The binder, a nanobody, covers a surface formed by the target's N-terminal helix, the edge of a neighboring sheet and a short loop leading into a second helix. The target is a NifU N-terminal domain-containing protein of the NIF iron-sulfur cluster assembly system, from an unclassified Acidobacteriota bacterium. All structures and binding outcomes here are computed estimates, and none has been measured.

Target sequence: MFTQQLLDYFYNPRNAGELPSPAITTEATNPACGDILQLSVLVKDGMIEAVRFKAQGCVASVACGSILTEIAKGKTLAEAAQIKAEDLSNSLGGLPQHSRHAALLAIDALQTVIKSAQKTPRETP

Starting nanobody: QVQLQESGGGLVQPGGSLRLSCAASGSISSDYVMGWYRQVPGKERELVATIFEDGETYFADSARGRFTISRGNAKNTVYLQMNNLKPEDTAVYYCWSVDLRGWYEQTWGQGTQVTVSS

A model of the two together, with the target as the first chain:
Amino acid sequence: MFTQQLLDYFYNPRNAGELPSPAITTEATNPACGDILQLSVLVKDGMIEAVRFKAQGCVASVACGSILTEIAKGKTLAEAAQIKAEDLSNSLGGLPQHSRHAALLAIDALQTVIKSAQKTPRETP
Amino acid sequence: QVQLQESGGGLVQPGGSLRLSCAASGSISSDYVMGWYRQVPGKERELVATIFEDGETYFADSARGRFTISRGNAKNTVYLQMNNLKPEDTAVYYCWSVDLRGWYEQTWGQGTQVTVSS
Repeated sequence: MFTQQLLDYFYNPRNAGELPSPAITTEATNPACGDILQLSVLVKDGMIEAVRFKAQGCVASVACGSILTEIAKGKTLAEAAQIKAEDLSNSLGGLPQHSRHAALLAIDALQTVIKSAQKTPRETP
Repeated sequence: QVQLQESGGGLVQPGGSLRLSCAASGSISSDYVMGWYRQVPGKERELVATIFEDGETYFADSARGRFTISRGNAKNTVYLQMNNLKPEDTAVYYCWSVDLRGWYEQTWGQGTQVTVSS
């Protein structure tokens, strides 16, 4: 069963949506189930200034995407790269066993967008 | 666009039962989460029950053990069976849905009044 914390992030997603250019938007897909998590990040001075998410899949994917945006905002790219799936699960009060893939997908999406942000030429002084 | 229509509300004595129905029309995917909220005047809507896309259910503490939620055979109808009703269950009940395949698009019904009064 889902915790009340997880359900709060499902019923009331924080930071839902997409950021326009020059924010970087990427997505990760779980090939086994087809779930998609999209992240948009605006990086300024090496830090995540704004982040939004969109999810297509399951309840836990929505909740994980939402909590991830709250944890990642304000961090440097290096700090955000250290966020783990268990950090998301713990912040939501624990994930059911069959929903743990949602945290892994969120971390995959985060790693993808960080890689894309590190390759952006406009980040170079 | 999904549209939701509630029915089955009414006046009932304490300890009585009612069954609410919600019919969804329009474009419906297999990955809709459906459920019920209720609202007492002057308060925010509160969750009552949810039936998830895989058939699992969730109930608020106030409803647990007294209410059940189910889908109809066509999966475009959701029922809320309310037993052992109490005066504090008096509210407008709203059907609610989320399209998990539609990037979390929410839809609300117009509401049906439930009044539990001696």

Numbering is sequential along each chain and follows no antibody scheme. Each variant is built on, and compared with, the working design, meaning the best so far. Edits always refer to the binder.

At the start, binder V33, L47, T50, W96, L100 and Y104 gather around target F10 and Y11. Binder Y58 meets target L7, binder F52 meets target V59, and binder W103 lies across the target's sheet.

## Variant 1

F52M with E53Y is predicted to be beneficial, and this variant becomes the working design. In CDR2, flexible M52 keeps the nonpolar contact that phenylalanine made with target V59. Binder E53 only grazed that valine, and Y53 has no stable partner. Elsewhere, binder W103 gains a hydrogen bond to target Q56, while backbone-mediated bonds from binder R101 to target Q56 and from binder Y104 to target Y11 disappear. These exchanges do not clearly explain the gain.

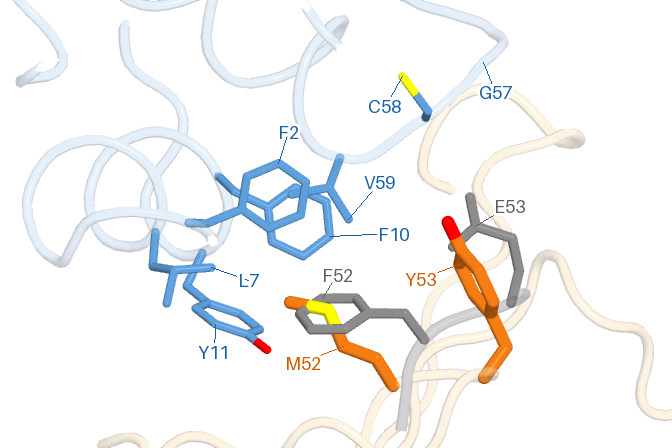
F52M and E53Y are shown near target F10, C58 and V59, with old side chains gray, new ones orange and target residues blue. These views use one predicted model apiece and draw its polar contacts as dashes; the text goes by what most predictions agree on, which may be fewer bonds.

## Variant 2

Y53E with R101A is predicted to be neutral, so the working design stays. In CDR3, alanine gives up arginine's salt bridge to target D35 and its hydrogen bond to the target C33 backbone, but forms a backbone bond to target Q56. Binder E53 brushes target C58 and V59. Binder Y58 shifts from target Y11 toward M1 and F2, and binder M52 leaves target V59. Gains and losses may simply cancel.

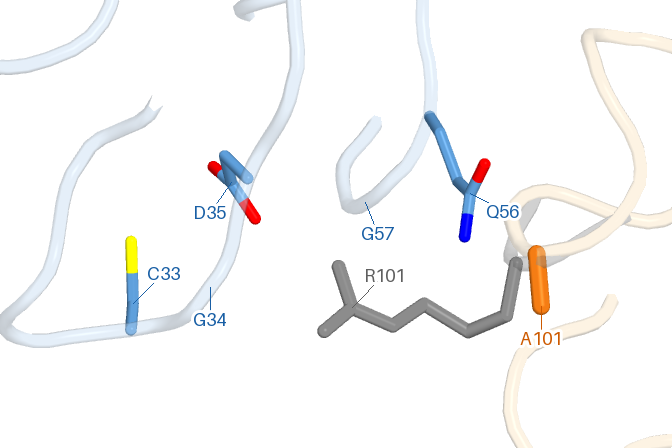
R101A is shown with target C33, D35 and Q56.

## Variant 3

R101A with Q106I is expected to help, and both edits are carried forward. The salt bridge to target D35 is again lost, leaving A101 in light contact with target Q56. Later in CDR3, I106 just reaches target Y11, where glutamine had no stable contact. Binder Y53 now lies against target V59 and hydrogen-bonds to its backbone. The salt bridge appears dispensable, and a nonpolar residue may suit the edge of target Y11, but neither edit is isolated.

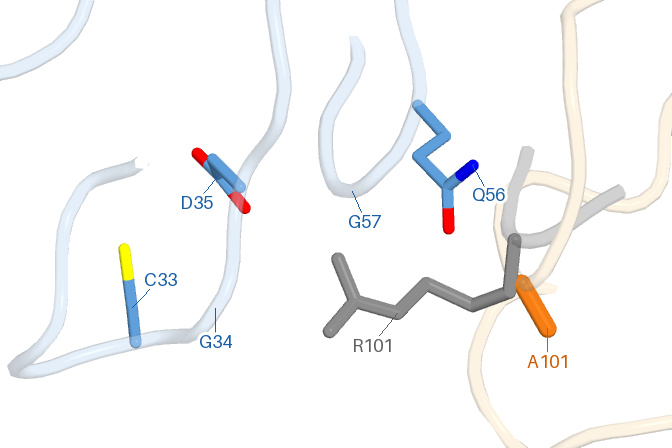
R101A is shown beside target D35, Q56 and G57.

## Variant 4

Y58K with Y104S is strongly disfavored by the calculation and is discarded. In CDR2, Y58 covered target M1, F2 and L7 and hydrogen-bonded to the F2 backbone. In CDR3, Y104 sat among target F10, P13 and V62, with hydrogen bonds to the backbone of target F10, Y11 and A55. No reliable binding arrangement emerges for the variant, plausibly because charged lysine and small serine replace little of that aromatic surface.

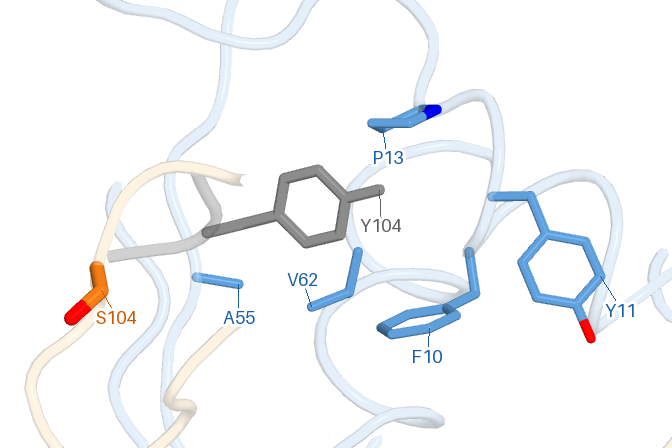
Y104S is laid onto the working design's pose, with target F10, Y11, P13 and V62.

## Variant 5

For Y32N with Y53E, the predicted effect is positive, and this becomes the working design. Position 32, in CDR1, has no persistent target contact before or after. Restoring E53 trades tyrosine's packing and hydrogen bond at target V59 for a glancing contact. Binder V98 gains contact with target F10 as binder W96 and L100 lose it, and L100 also leaves target V59. The contacts offer no clear reason for the improvement.

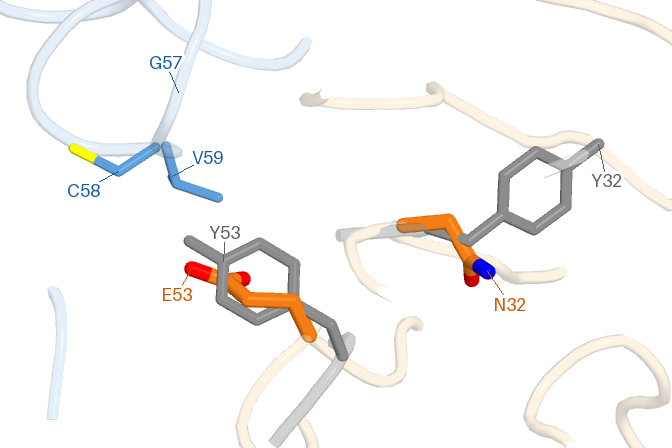
Y53E and Y32N are shown with target G57, C58 and V59.

## Variant 6

Y104Q with I106V is expected to hurt, and neither edit is kept. Glutamine retains target P13, V62 and A55 and reaches target F53 and K54, but gives up the ring's contact with target F10 and its bonds to the F10 and Y11 backbone. Binder V106 moves from target Y11 to P13. Binder T50 also loses target Y11, although binder Y37 and L47 find new contacts. The added contacts apparently do not compensate for the altered hold on the target's F10 and Y11.

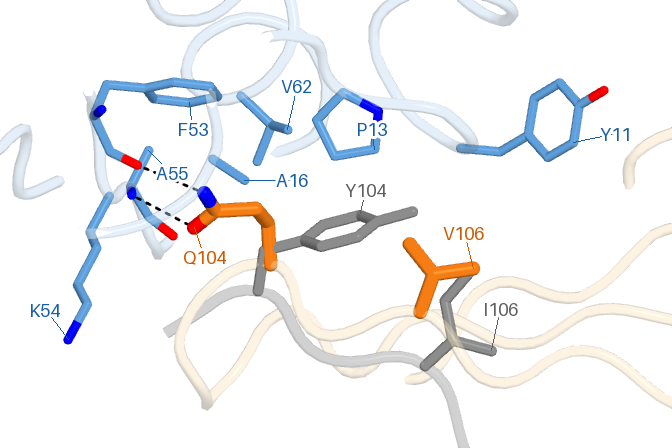
Y104Q and I106V are shown with target Y11, P13, F53 and A55.

## Variant 7

E53D with V98F is predicted to be highly deleterious and is dropped. Binder E53 only skimmed target V59, whereas V98, in CDR3, rested against target F10. The variant cannot be placed confidently on the target. A phenyl ring may crowd a space that suits valine, though the shorter acid could also contribute.

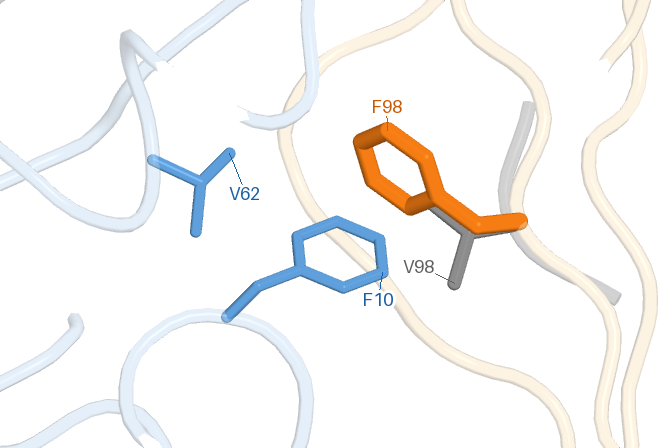
V98F is shown with target F10 and V62.

## Variant 8

Y58I with W103I is expected to hurt greatly, so the working design stands. Binder W103, in CDR3, spread across target I36, K54, A55 and Q56, while binder Y58 covered the target's N-terminus. The modelled complex is now uncertain. Isoleucine keeps both positions nonpolar, which suggests that hydrophobicity cannot replace the breadth of a ring at one or both sites.

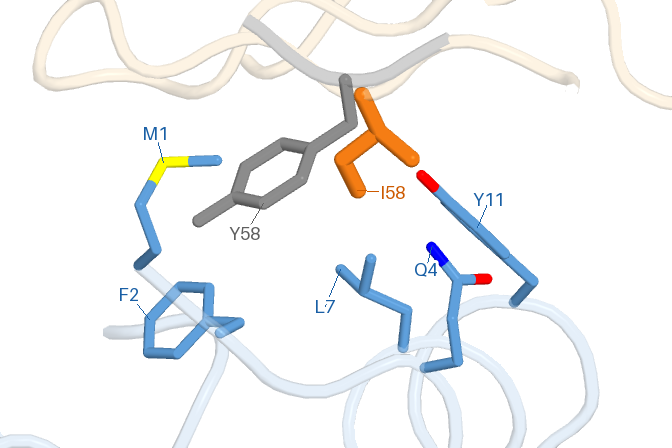
Y58I is laid onto the working design's pose, with target M1, F2 and L7.

## Variant 9

For Y58R with Y104M, the predicted effect is strongly negative, and the pair is set aside. No dependable pose remains. Arginine brings charge to the nonpolar patch of target M1, F2 and L7, while methionine lacks tyrosine's ring and hydroxyl beside target F10 and Y11. Either mismatch could account for the result.

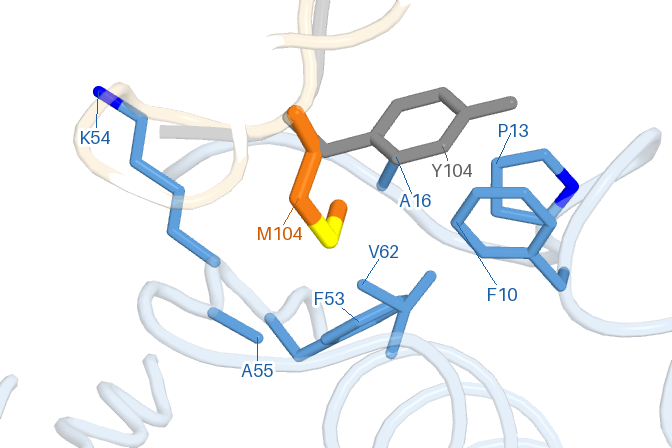
Y104M is shown with target F10, P13, A55 and V62.

## Variant 10

Y58F with Y104H is predicted to be very harmful and is not adopted. Both positions remain aromatic, yet the binder's placement is unresolved. Phenylalanine lacks the hydroxyl that may bond to the target F2 backbone, and histidine is shorter and more polar than the tyrosine among target F10, P13 and V62. Aromaticity alone appears insufficient at one or both positions.

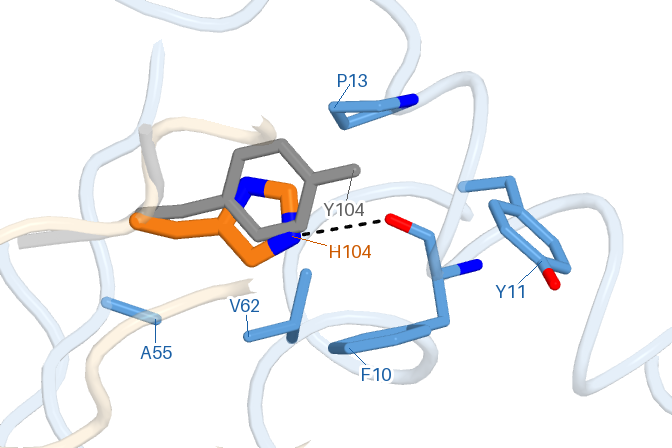
Y104H is shown with target F10, Y11, P13 and V62.

## Variant 11

L100M with A101L is disfavored by the calculation and is not retained. In CDR3, methionine preserves leucine's contact with target C58 and its backbone-to-backbone bond with target G57, and adds packing against target F10, G57 and V59. Like alanine, L101 only brushes target Q56. Binder W96 regains target F10. The variant fares worse despite these additions, so the contacts leave the outcome unexplained.

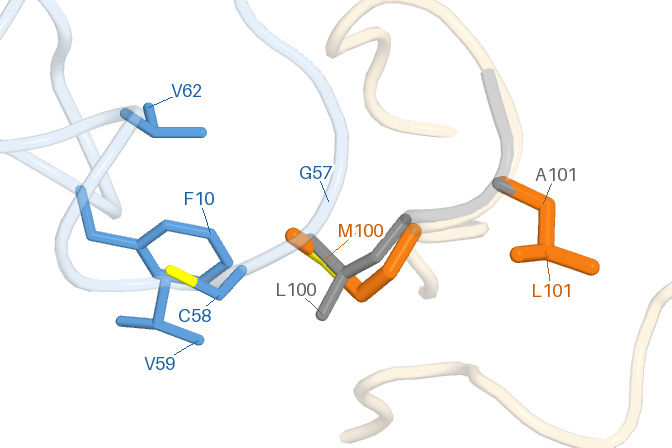
L100M and A101L are shown with target F10, G57, C58 and V59.

## Variant 12

T50V with T57S, both in CDR2, is predicted to be harmless but no better, and the working design is unchanged. Valine, similar in shape to threonine, stays against target Y11 but cannot hydrogen-bond to it. Serine loses a marginal contact with target M1, and binder L100 regains target F10. Fit at position 50 may therefore matter more than the hydrogen bond.

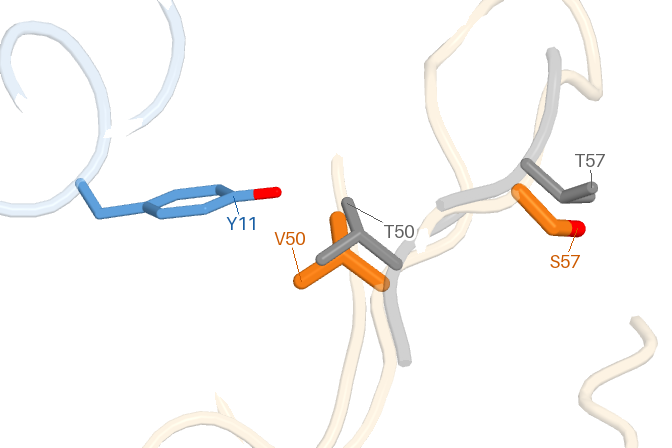
T50V and T57S are shown with target Y11.

## Variant 13

V33L with A101N is predicted to be severely deleterious and is left behind. Binder V33, in CDR1, lay against target F10, while binder A101 hardly reached target Q56. No trustworthy arrangement is found. The longer leucine may overfill the space beside target F10, though an effect of asparagine on CDR3 cannot be excluded.

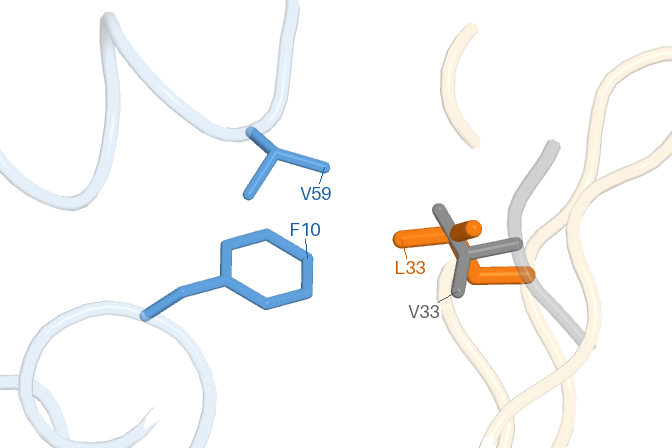
V33L is shown with target F10 and V59.

## Variant 14

The calculation strongly disfavors T50N with A101F, and neither is carried forward. The binder's position becomes uncertain. Asparagine can hydrogen-bond but lacks the compact branched shape that threonine and valine present to target Y11. Phenylalanine adds considerable bulk near target Q56, and either change could be responsible.

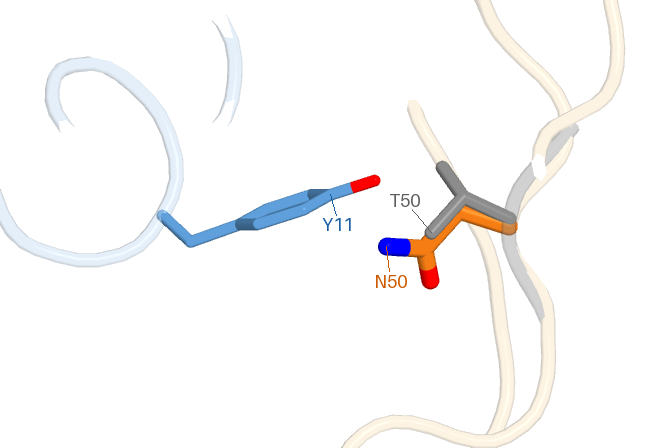
T50N is laid onto the working design's pose, with target Y11.

## Variant 15

V98H with G102S is expected to hurt badly and is discarded. Binder V98 met target F10, and binder G102 lay lightly against target A55 and Q56. No convincing pose is obtained. As in variant 7, a ring at position 98 may be too large, while replacing glycine could restrict the CDR3 backbone.

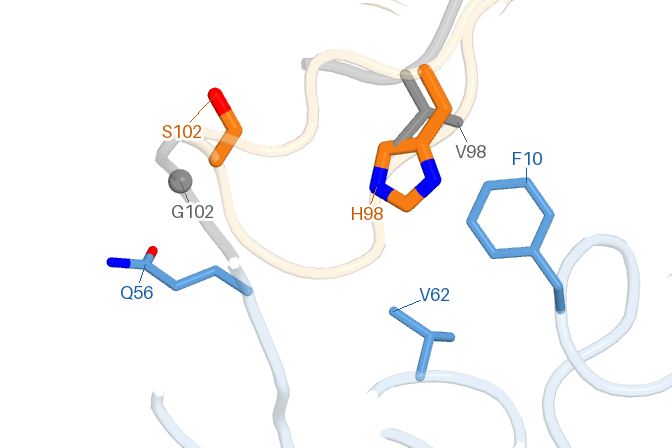
V98H and G102S are shown with target F10, Q56 and V62.

## Variant 16

For T50A with L100A, the predicted effect is sharply negative, and the working design remains. The complex is not reliably defined. Both edits remove side-chain surface, one beside target Y11 and the other beside target C58. Alanine could in principle keep the backbone bond to target G57, so lost packing is the likelier cause.

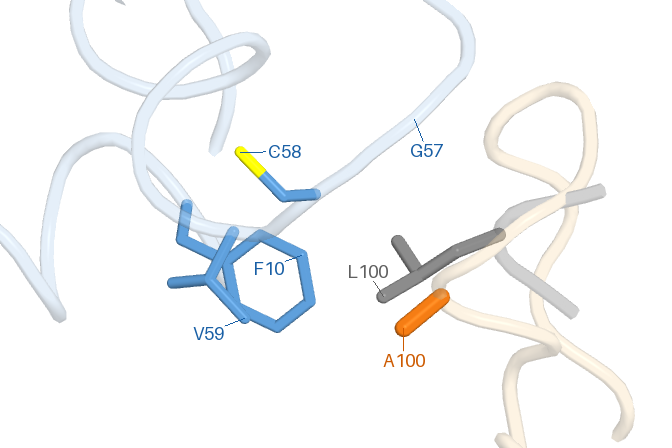
L100A is shown with target F10, G57, C58 and V59.

## Variant 17

T50L with Y58W is predicted to be very harmful and is not kept. Leucine contacts target L7 instead of Y11. Tryptophan retains target L7 and reaches Q4, but loses M1, F2 and the bond to the F2 backbone. Binder M52 picks up target F2, and binder W96 picks up target F10. The two larger side chains seem to shift CDR2 along the target's first helix.

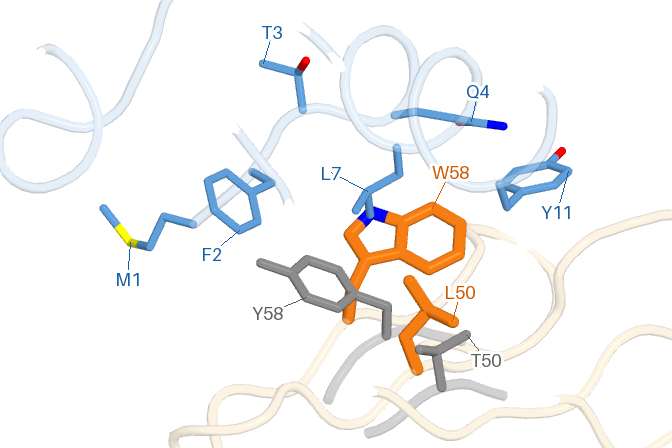
Y58W and T50L are shown with target M1, F2, Q4, L7 and Y11.

## The final design and what the target wants

The best design is variant 5, which carries Y32N, F52M, R101A and Q106I, with E53 restored. It is predicted to be far better than the start, and its modelled interface is confident.

Final nanobody: QVQLQESGGGLVQPGGSLRLSCAASGSISSDNVMGWYRQVPGKERELVATIMEDGETYFADSARGRFTISRGNAKNTVYLQMNNLKPEDTAVYYCWSVDLAGWYEITWGQGTQVTVSS

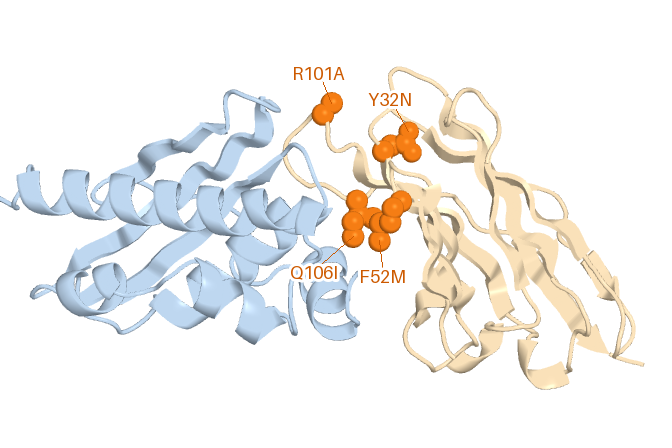
The final complex is shown with the target pale blue, the binder pale orange and side chains that differ from the start as orange spheres.

The predictions favor a closely fitted, mostly nonpolar surface around target F10 and Y11. Compact valines at binder positions 33 and 98 meet F10, while binder L47, W96 and a small branched residue at 50, threonine or valine, meet Y11. Binder Y104 combines ring packing with hydrogen bonds to the target backbone, and binder Y58 does likewise at the target's N-terminus. Broad binder W103 covers the sheet, and binder L100 holds the target's G57–C58 loop. Alanine suffices at binder position 101, with no need for a salt bridge to target D35.

The predictions disfavor replacing either tyrosine, enlarging positions 33 or 98, departing from the small branched shape at 50, or shrinking 100 or 103. Because every variant pairs two edits, these preferences are inferences. The favored edits all lie at the margins of the interface, and added contacts alone do not signal better predicted binding.